Researcher: The target is methylated-DNA--protein-cysteine methyltransferase from Candida, and the chain may be only one domain of it. Its sequence: MKSLYYTIIDTSPFKTMLVLDSQGVLYYASLGSSQLHLQKTLVTDFRRVKEYQLKPLSTIKTDKTEISDTVEKFKQLVANPKEDKQIPVEIIFGTSLQKKVWQHLRRIKPGETRTYKDMADTLGTHSRVIGNCCGANRIAMIIPCHRVLGSSGQVTGYRYGTKIKEYLLNLEKL
The parent we start from is a 65-residue minibinder: MREATEEQFEFFKDAFPAFFGLKASEKEYRKLWKAFVKGQLEEVAKYVKVSEDQIRWLYNVFFKQ

Computed backbone of the complex, before any changes:
């Protein structure tokens, strides 16, 4: 059974829960304004993931610069989305359809957006299916579901709340 | 005494293996759950062989508002 390590970092104006392995590979990122909410979300998302045991990052026995590098790169990604930092990622969640949608989402650059309908047309499916796949995202920023809007350009939903989605979209216009 | 539901107990049984690696019988989980709901976090931590802070971390998920 492989160990993963969780930590909450400050990514003002919100907080981020990260889950990494001992080599600094990112498995999970969730956004929120409350430490308690992030904790509750982590337990909900991982309680039935049998392949891994989750431990506080503070319990790691070895000093790992790879973990520190990934944490710093994620902070920089939130602060300056246009800076392309290579963050090593392992995607352990999702169906084949979800992974296909997420792959297309990753093509949307900061400052650019797509509609649920555009994504649905490209992938030969329905807007509701795209919305459900976005809701299943477990790696915020890396899989940029905040860049998908309703047909009129409206913010209709986000796994981490529409206030954070609006913030990220505005930040990325600069 | 804190009120607790069967849904919370099932959530507890899922969470303890995932976060603490505990493999226990239904009876053992029931004993741990009773202690956990009562806030007897030191006793739970001792049984699970983790720090009280780690148990309190999970306790807060269940019962802190």
């Amino acid at each position: 059974m492989k160990s993963l390590y969780y930590t909450i970092i400050d990514t003002s104006p919100f907080k981020t829960m990260l889950v990494l392995d001992s080599q600094g590979v990112l498995y999970y990122a969730s956004l929120g304004s409350s430490q308690l909410h992030l904790q509750k979300t982590l337990v909900t998302d991982f309680r039935r993931v049998k392949e891994y045991q989750l431990k506080p990052l503070s319990t790691i026995k070895t000093d790992k610069t790879e973990i520190s590098d990934t944490v710093e790169k994620f902070k920089q990604l939130v602060a300056n989305p246009k800076e392309d930092k290579q963050i090593p990622v392992e995607i352990i969640f999702g169906t084949s359809l979800q992974k296909k949608v997420w792959q297309h989402l990753r093509r949307i650059k900061p400052g650019e957006t797509r509609t649920y309908k555009d994504m649905a047309d490209t992938l030969g499916t329905h807007s509701r299916v795209i919305g459900n796949c976005c809701g299943a995202n477990r790696i915020a920023m890396i899989i940029p579901c905040h860049r998908v809007l309703g047909s009129s350009g409206q913010v209709t939903g986000y796994r981490y709340g529409t206030k954070i989605k609006e913030y990220l979209l505005n930040l990325e216009k600069l | 005494m804190r009120e607790a539901t069967e849904e919370q107990f099932e959530f507890f049984k899922d969470a303890f293996p995932a976060f603490f690696g505990l493999k226990a019988s239904e009876k053992e989980y029931r004993k741990l759950w009773k202690a956990f709901v009562k806030g007897q976090l030191e006793e739970v931590a001792k049984y699970v062989k983790v720090s009280e802070d780690q148990i309190r971390w999970l306790y807060n998920v269940f019962f802190k508002q």
Where does it sit?

Modeller: Mostly on a target helix running from Leu36 to Arg47, with the neighbouring loop at Val49 and Lys50 and the strand from Tyr52 to Pro56. The binder uses its helices 1 and 4. Its Phe19 and Trp57 fill a greasy patch around the target's Tyr6, Leu42 and Val43, its Asp14 forms salt bridges with the target's Arg47 and Arg48, and its Lys64 lies against the target's Leu36. Structures and binding outcomes alike are computed here; none is a laboratory measurement.

Researcher: Take F11L/A35L first, on helices 1 and 2. What happens?

Modeller: The F11L/A35L mutant is predicted to be damaging. Leu11 keeps the target's Val43 and Arg47 but loses Thr44, which Phe11 also reached. Elsewhere, Ala18 loses Arg47, and Lys64 loses both Leu36 and its backbone hydrogen bond to Lys40. Residue 35 touches no target residue before or after. The smaller side chain at 11 may fill less space, but the two changes can't be separated.

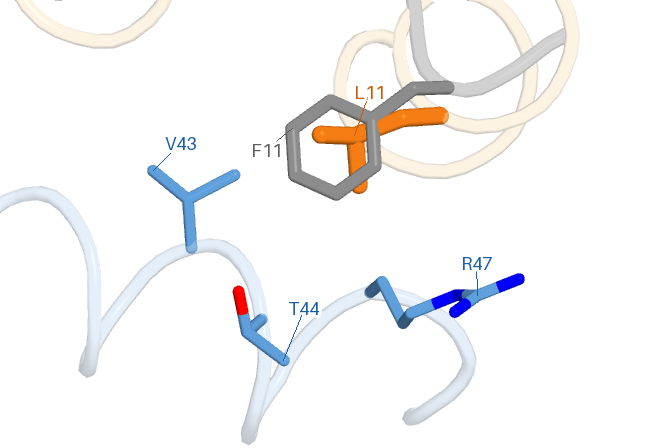
Close-up of F11L, with the old side chain in gray, the new one in orange and the target's Val43, Thr44 and Arg47 in blue. Only one of the repeated predictions is pictured each time, with dashes for its possible hydrogen bonds; some don't hold up in repeat predictions, and the text doesn't count them.

Researcher: Now F11L again, this time as F11L/A18V/Q54R, with position 54 on helix 4.

Modeller: F11L/A18V/Q54R is predicted to be advantageous, and it becomes the parent. Leu11 again gives up the target's Thr44. Ala18 touches only Arg47, while Val18 reaches Phe46, Arg47 and Leu54 and keeps the backbone pairing with Leu54. Arg54 stays against the target's Pro56, as Gln54 does, and its side chain adds a hydrogen bond to the backbone of Leu54. The added contacts at 18 and 54 plausibly help, though the credit is shared.

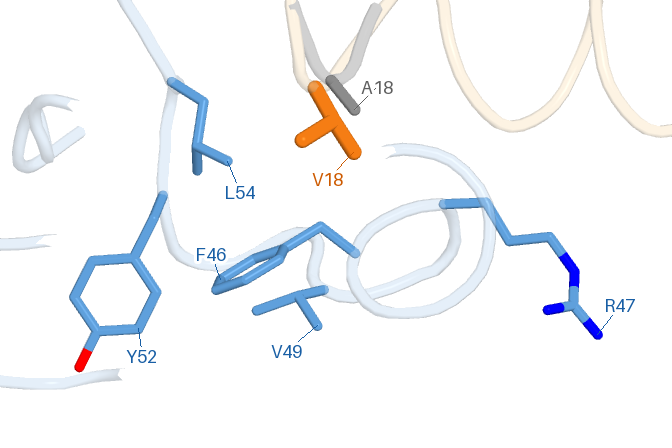
Close-up of A18V beside the target's Phe46, Arg47, Val49, Tyr52 and Leu54.

Researcher: What does Y47R do, on helix 3?

Modeller: Y47R is predicted to be tolerated, with binding about level, and the parent stays. Neither Tyr47 nor Arg47 of the binder has a steady contact with the target, so the swap probably happens too far from the interface to matter.

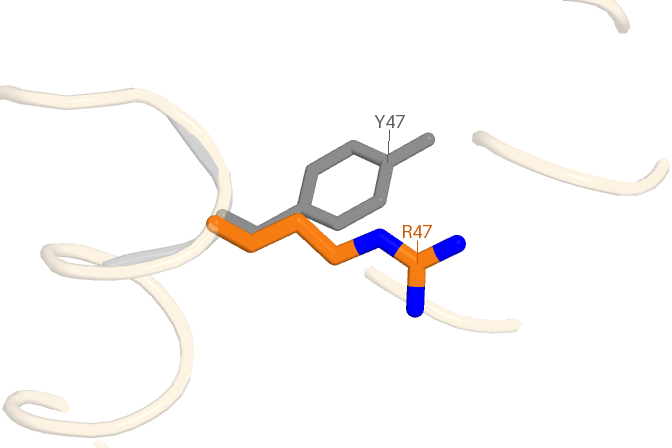
Close-up of Y47R on the binder, where no target residue is near enough to be drawn.

Researcher: And A15Y/F20N/N60Y, two changes on helix 1 and one on helix 4?

Modeller: That mutant is predicted to be severely damaging, so the parent is kept. In the parent, Ala15 lightly touches the target's Val43 and Arg47, Phe20 grazes Gln53, and Asn60 grazes Leu36 and Lys40. With all three changed, the model finds no placement it trusts. Bulky tyrosine may crowd the tight spot at 15, but the trial can't say which change does the harm.

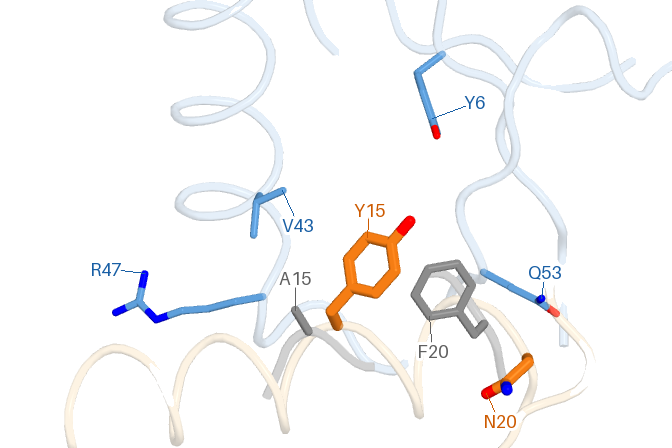
Close-up of A15Y and F20N, laid onto the earlier design's pose, near the target's Tyr6, Val43, Arg47 and Gln53.

Researcher: Next is K64Q, in the loop at the binder's C-terminal end.

Modeller: K64Q is predicted to be tolerated, neither gaining nor losing noticeably; the parent stands. Gln64 still rests on the target's Leu36, and its backbone still hydrogen-bonds to Lys40. With those contacts intact, the lysine's charge seems to matter little here.

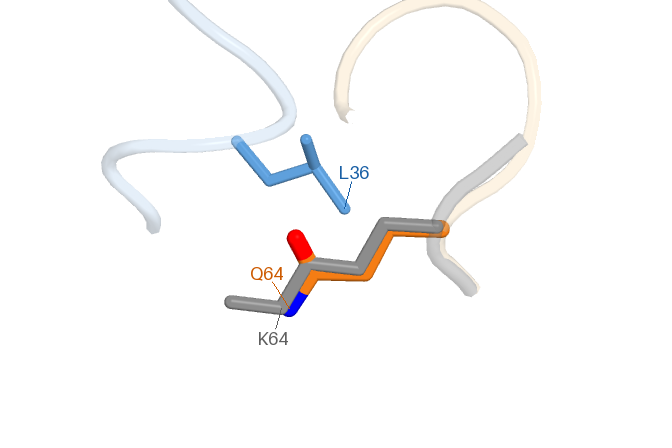
Close-up of K64Q next to the target's Leu36.

Researcher: How about V18P/A35L/K38S?

Modeller: V18P/A35L/K38S is predicted to be damaging, and it goes no further. Val18 lies against the target's Phe46, Arg47 and Leu54; Pro18 swaps those for Val49, though the backbone pairing with Leu54 survives. Asp14 gains a backbone hydrogen bond to Arg48 and Phe19 gains Phe46, without rescuing the prediction. Residues 35 and 38 touch nothing on the target. Losing the valine's greasy contacts is a likely contributor, but A35L is present too.

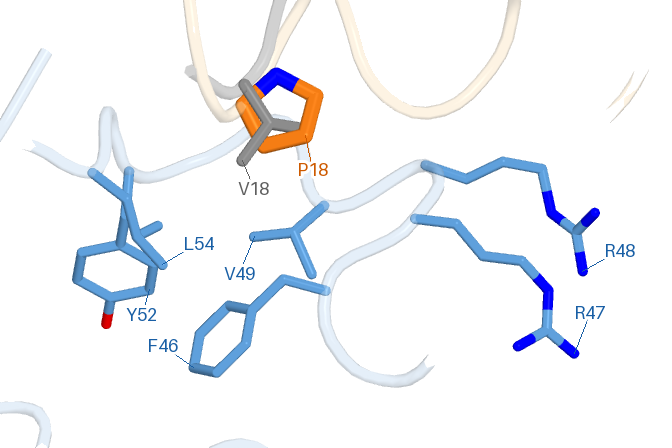
Close-up of V18P with the target's Phe46, Arg47, Arg48, Val49, Tyr52 and Leu54.

Researcher: Then V61E/K64V, at the end of helix 4 and just beyond it?

Modeller: V61E/K64V is predicted to be severely damaging, leaving the parent in place. Val61 normally covers the target's Gln39, Lys40 and Val43, and Lys64 covers Leu36; in the mutant no dependable pose remains. A charged glutamate is a poor match for greasy Val43, which may be the trouble, although K64V could share the blame.

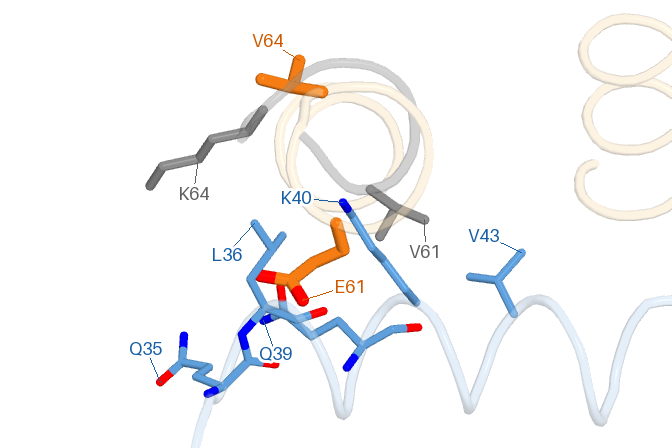
Close-up of V61E and K64V, laid onto the earlier design's pose, near the target's Gln35, Leu36, Gln39, Lys40 and Val43.

Researcher: What of V18L/G21K, with residue 21 in the loop after helix 1?

Modeller: V18L/G21K is predicted to be tolerated, about equal to the parent, which stays. Leu18 keeps the target's Phe46, Leu54 and the backbone pairing but drops Arg47. Lys21 now lies on Gln53, which Gly21 only grazes. Against that, Arg54 loses its hydrogen bond to Leu54 and Leu58 loses Val43. Gains and losses may simply offset each other.

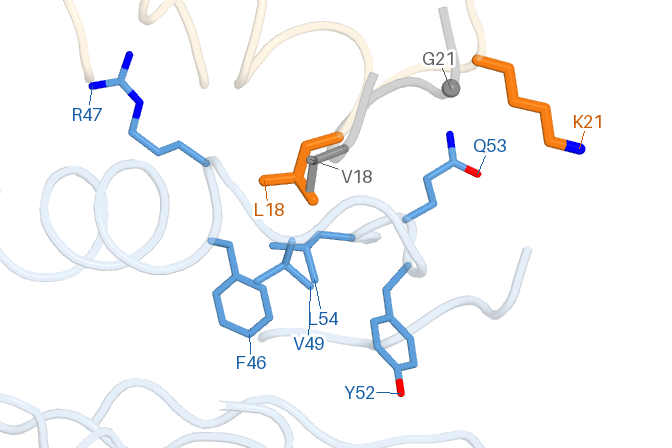
Close-up of V18L and G21K around the target's Phe46, Arg47, Val49, Tyr52, Gln53 and Leu54.

Researcher: L11F/R54Y/L58F puts three aromatics in at once. The outcome?

Modeller: L11F/R54Y/L58F is predicted to be severely damaging, and the parent remains. Phe11 keeps the target's Val43 but loses Arg47; Tyr54 keeps Pro56 but not the hydrogen bond to Leu54; Phe58 loses Val43. Trp57 also lets go of Gln39 and Leu42, and Asp14 of Arg48. New contacts from Ala15 and Phe62 don't compensate. The extra bulk probably disturbs the packing, with no single change to blame.

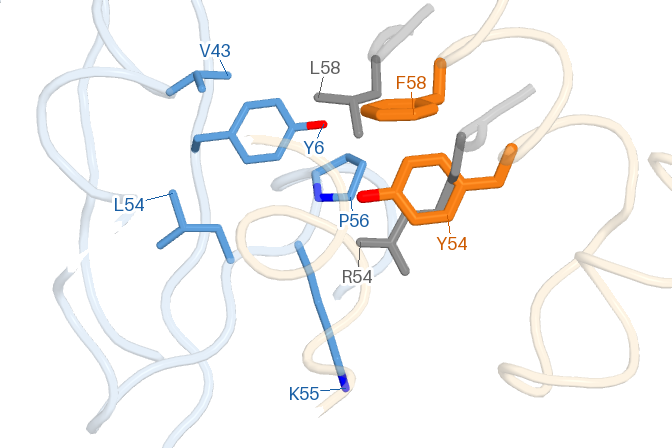
Close-up of R54Y and L58F near the target's Tyr6, Val43, Leu54, Lys55 and Pro56.

Researcher: P17V, alone on helix 1?

Modeller: P17V is predicted to be advantageous and becomes the parent. Neither Pro17 nor Val17 steadily touches the target in this comparison, so the contacts don't explain the gain. Proline generally fits poorly inside a helix, so valine may give a steadier helix 1.

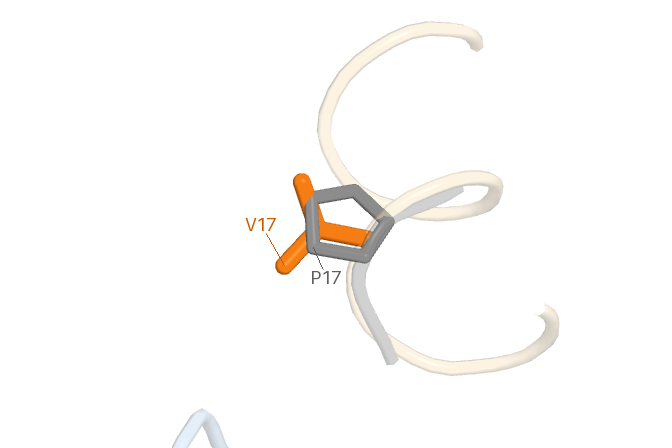
Close-up of P17V on the binder's helix 1, with no target residue near enough to be drawn.

Researcher: Now K38S by itself, on helix 2.

Modeller: K38S is predicted to be tolerated, with no real shift, and the parent is unchanged. Lys38 and Ser38 both lie clear of the target, which fits the flat result.

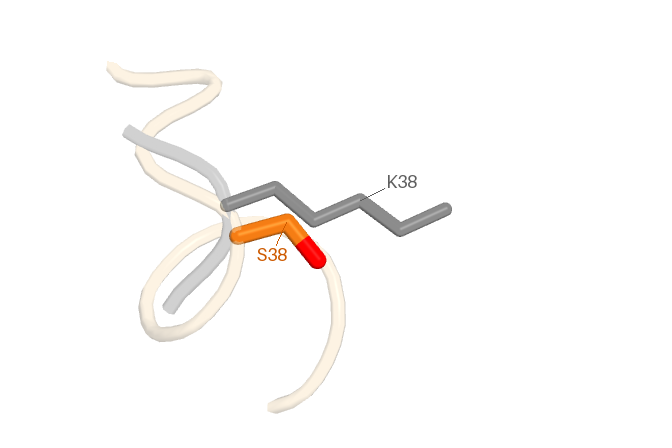
Close-up of K38S on the binder's helix 2, with no target residue near enough to be drawn.

Researcher: Back to the loop, with K64E?

Modeller: K64E is predicted to be tolerated, so the parent holds. Glu64 still covers the target's Leu36 but loses the backbone hydrogen bond to Lys40. That bond therefore seems dispensable, and the reversed charge does no visible harm.

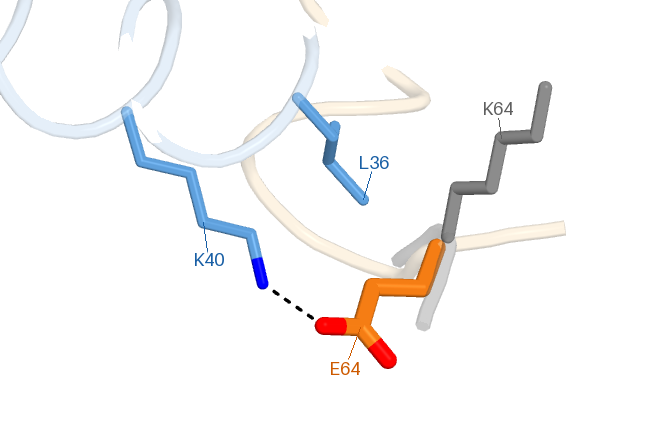
Close-up of K64E beside the target's Leu36 and Lys40.

Researcher: And F19V, on helix 1?

Modeller: F19V is predicted to be severely damaging; the parent stays. Phe19 fills the pocket formed by the target's Tyr6, Leu42, Val43 and Leu54. With Val19 the model has no reliable pose. This is a single change, so the loss is its own: valine is probably too small to fill that space.

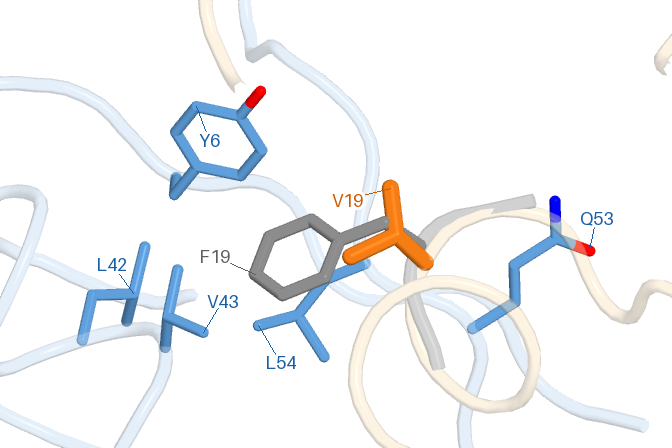
Close-up of F19V, laid onto the earlier design's pose, near the target's Tyr6, Leu42, Val43, Gln53 and Leu54.

Researcher: Q8D/N60D adds two acids, on helices 1 and 4. Does that matter?

Modeller: Q8D/N60D is predicted to be advantageous and is the new parent. Residue 8 touches no target residue either way. Asp60 makes only light contact with the target's Leu36, Gln39 and Lys40, much as Asn60 does, while Asp14 loses its salt bridge with Arg48. Negative charge near a lysine-rich, arginine-rich surface may help, but the contacts don't settle it.

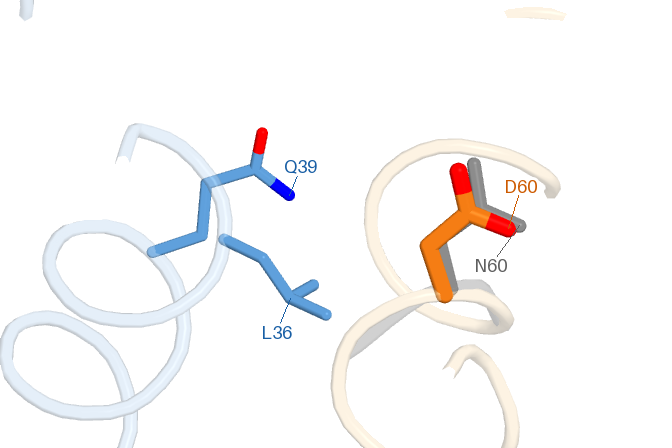
Close-up of N60D near the target's Leu36 and Gln39.

Researcher: What about F19Y/D60E/V61I?

Modeller: F19Y/D60E/V61I is predicted to be damaging, and the parent is retained. Tyr19 hydrogen-bonds to the target's Gln39 but loses Leu42 and Leu54. Glu60 touches nothing, and Ile61 trades Lys40 and Val43 for Gln35. The whole pose shifts: Leu11 loses Val43 and Arg47, and Asp14 loses its salt bridge with Lys50. The new polar bonds apparently don't repay the lost packing, but the three changes remain entangled.

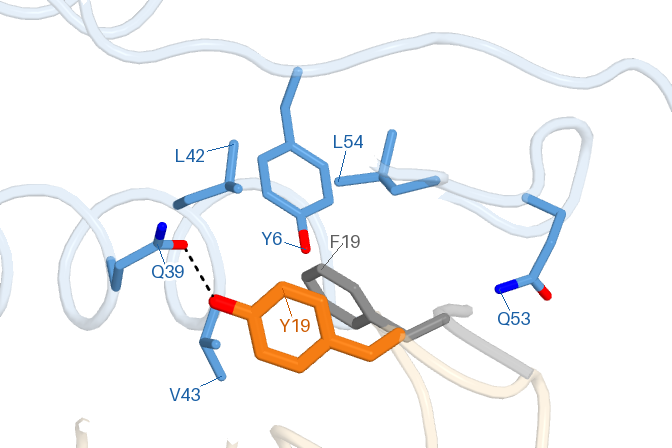
Close-up of F19Y with the target's Tyr6, Gln39, Leu42, Val43, Gln53 and Leu54.

Researcher: And A15V/F20D, both on helix 1?

Modeller: A15V/F20D is predicted to be severely damaging, so the parent stands. Ala15 only brushes the target's Val43, and Phe20 only brushes Gln53, yet changing both leaves no trustworthy pose. Swapping a greasy phenylalanine for a charged aspartate may be costly, but A15V isn't ruled out.

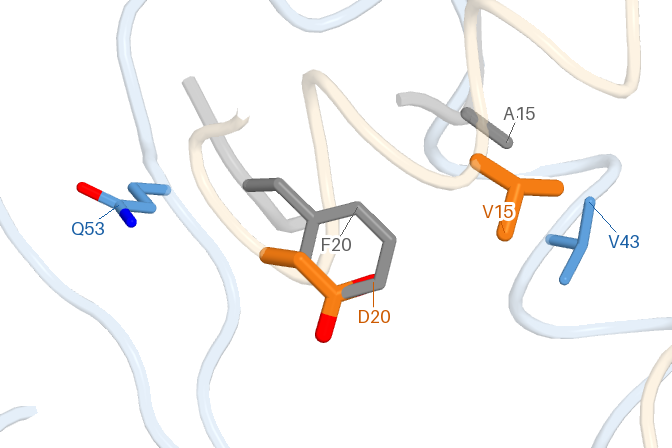
Close-up of A15V and F20D near the target's Val43 and Gln53.

Researcher: Which design is best overall, then?

Modeller: The last parent, which carries Q8D/F11L/P17V/A18V/Q54R/N60D and is predicted to bind far better than the starting design. Its sequence: MREATEEDFELFKDAFVVFFGLKASEKEYRKLWKAFVKGQLEEVAKYVKVSEDRIRWLYDVFFKQ

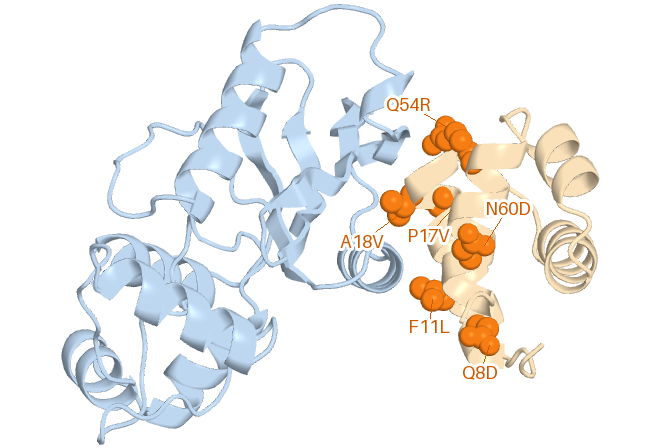
The whole complex, with the target in pale blue, the binder in pale orange and the side chains changed from the start as orange spheres.

Researcher: So what does this target want from a binder?

Modeller: The predictions favor a large, greasy aromatic at 19, set among the target's Tyr6, Leu42, Val43 and Leu54. Valine fails there alone, and tyrosine appears only in a damaging combination. Trp57 shares that patch and is never itself changed. Val61 and Leu58 support it at Val43, and mutants that alter either are damaging, always with other changes present.

At 18, a compact greasy residue suits the target's Phe46 and Leu54: valine is in the best design, leucine is tolerated alongside G21K, and proline appears only in a damaging mutant. Arg54 suits the strand edge at Leu54 and Pro56, and Asp14 suits the basic stretch of Arg47, Arg48 and Lys50. Leucine at 11 is acceptable in the right company.

Position 64 is forgiving, since glutamine and glutamate both pass. Valine at 17 is favored over proline, and in the final model it also touches the target's Lys50. Acids at 8 and 60 are favored as a pair. The predictions advise against shrinking residue 19, and urge caution with a charge at 61, added bulk at 15 or polar swaps at 20, where the evidence comes only from combined changes.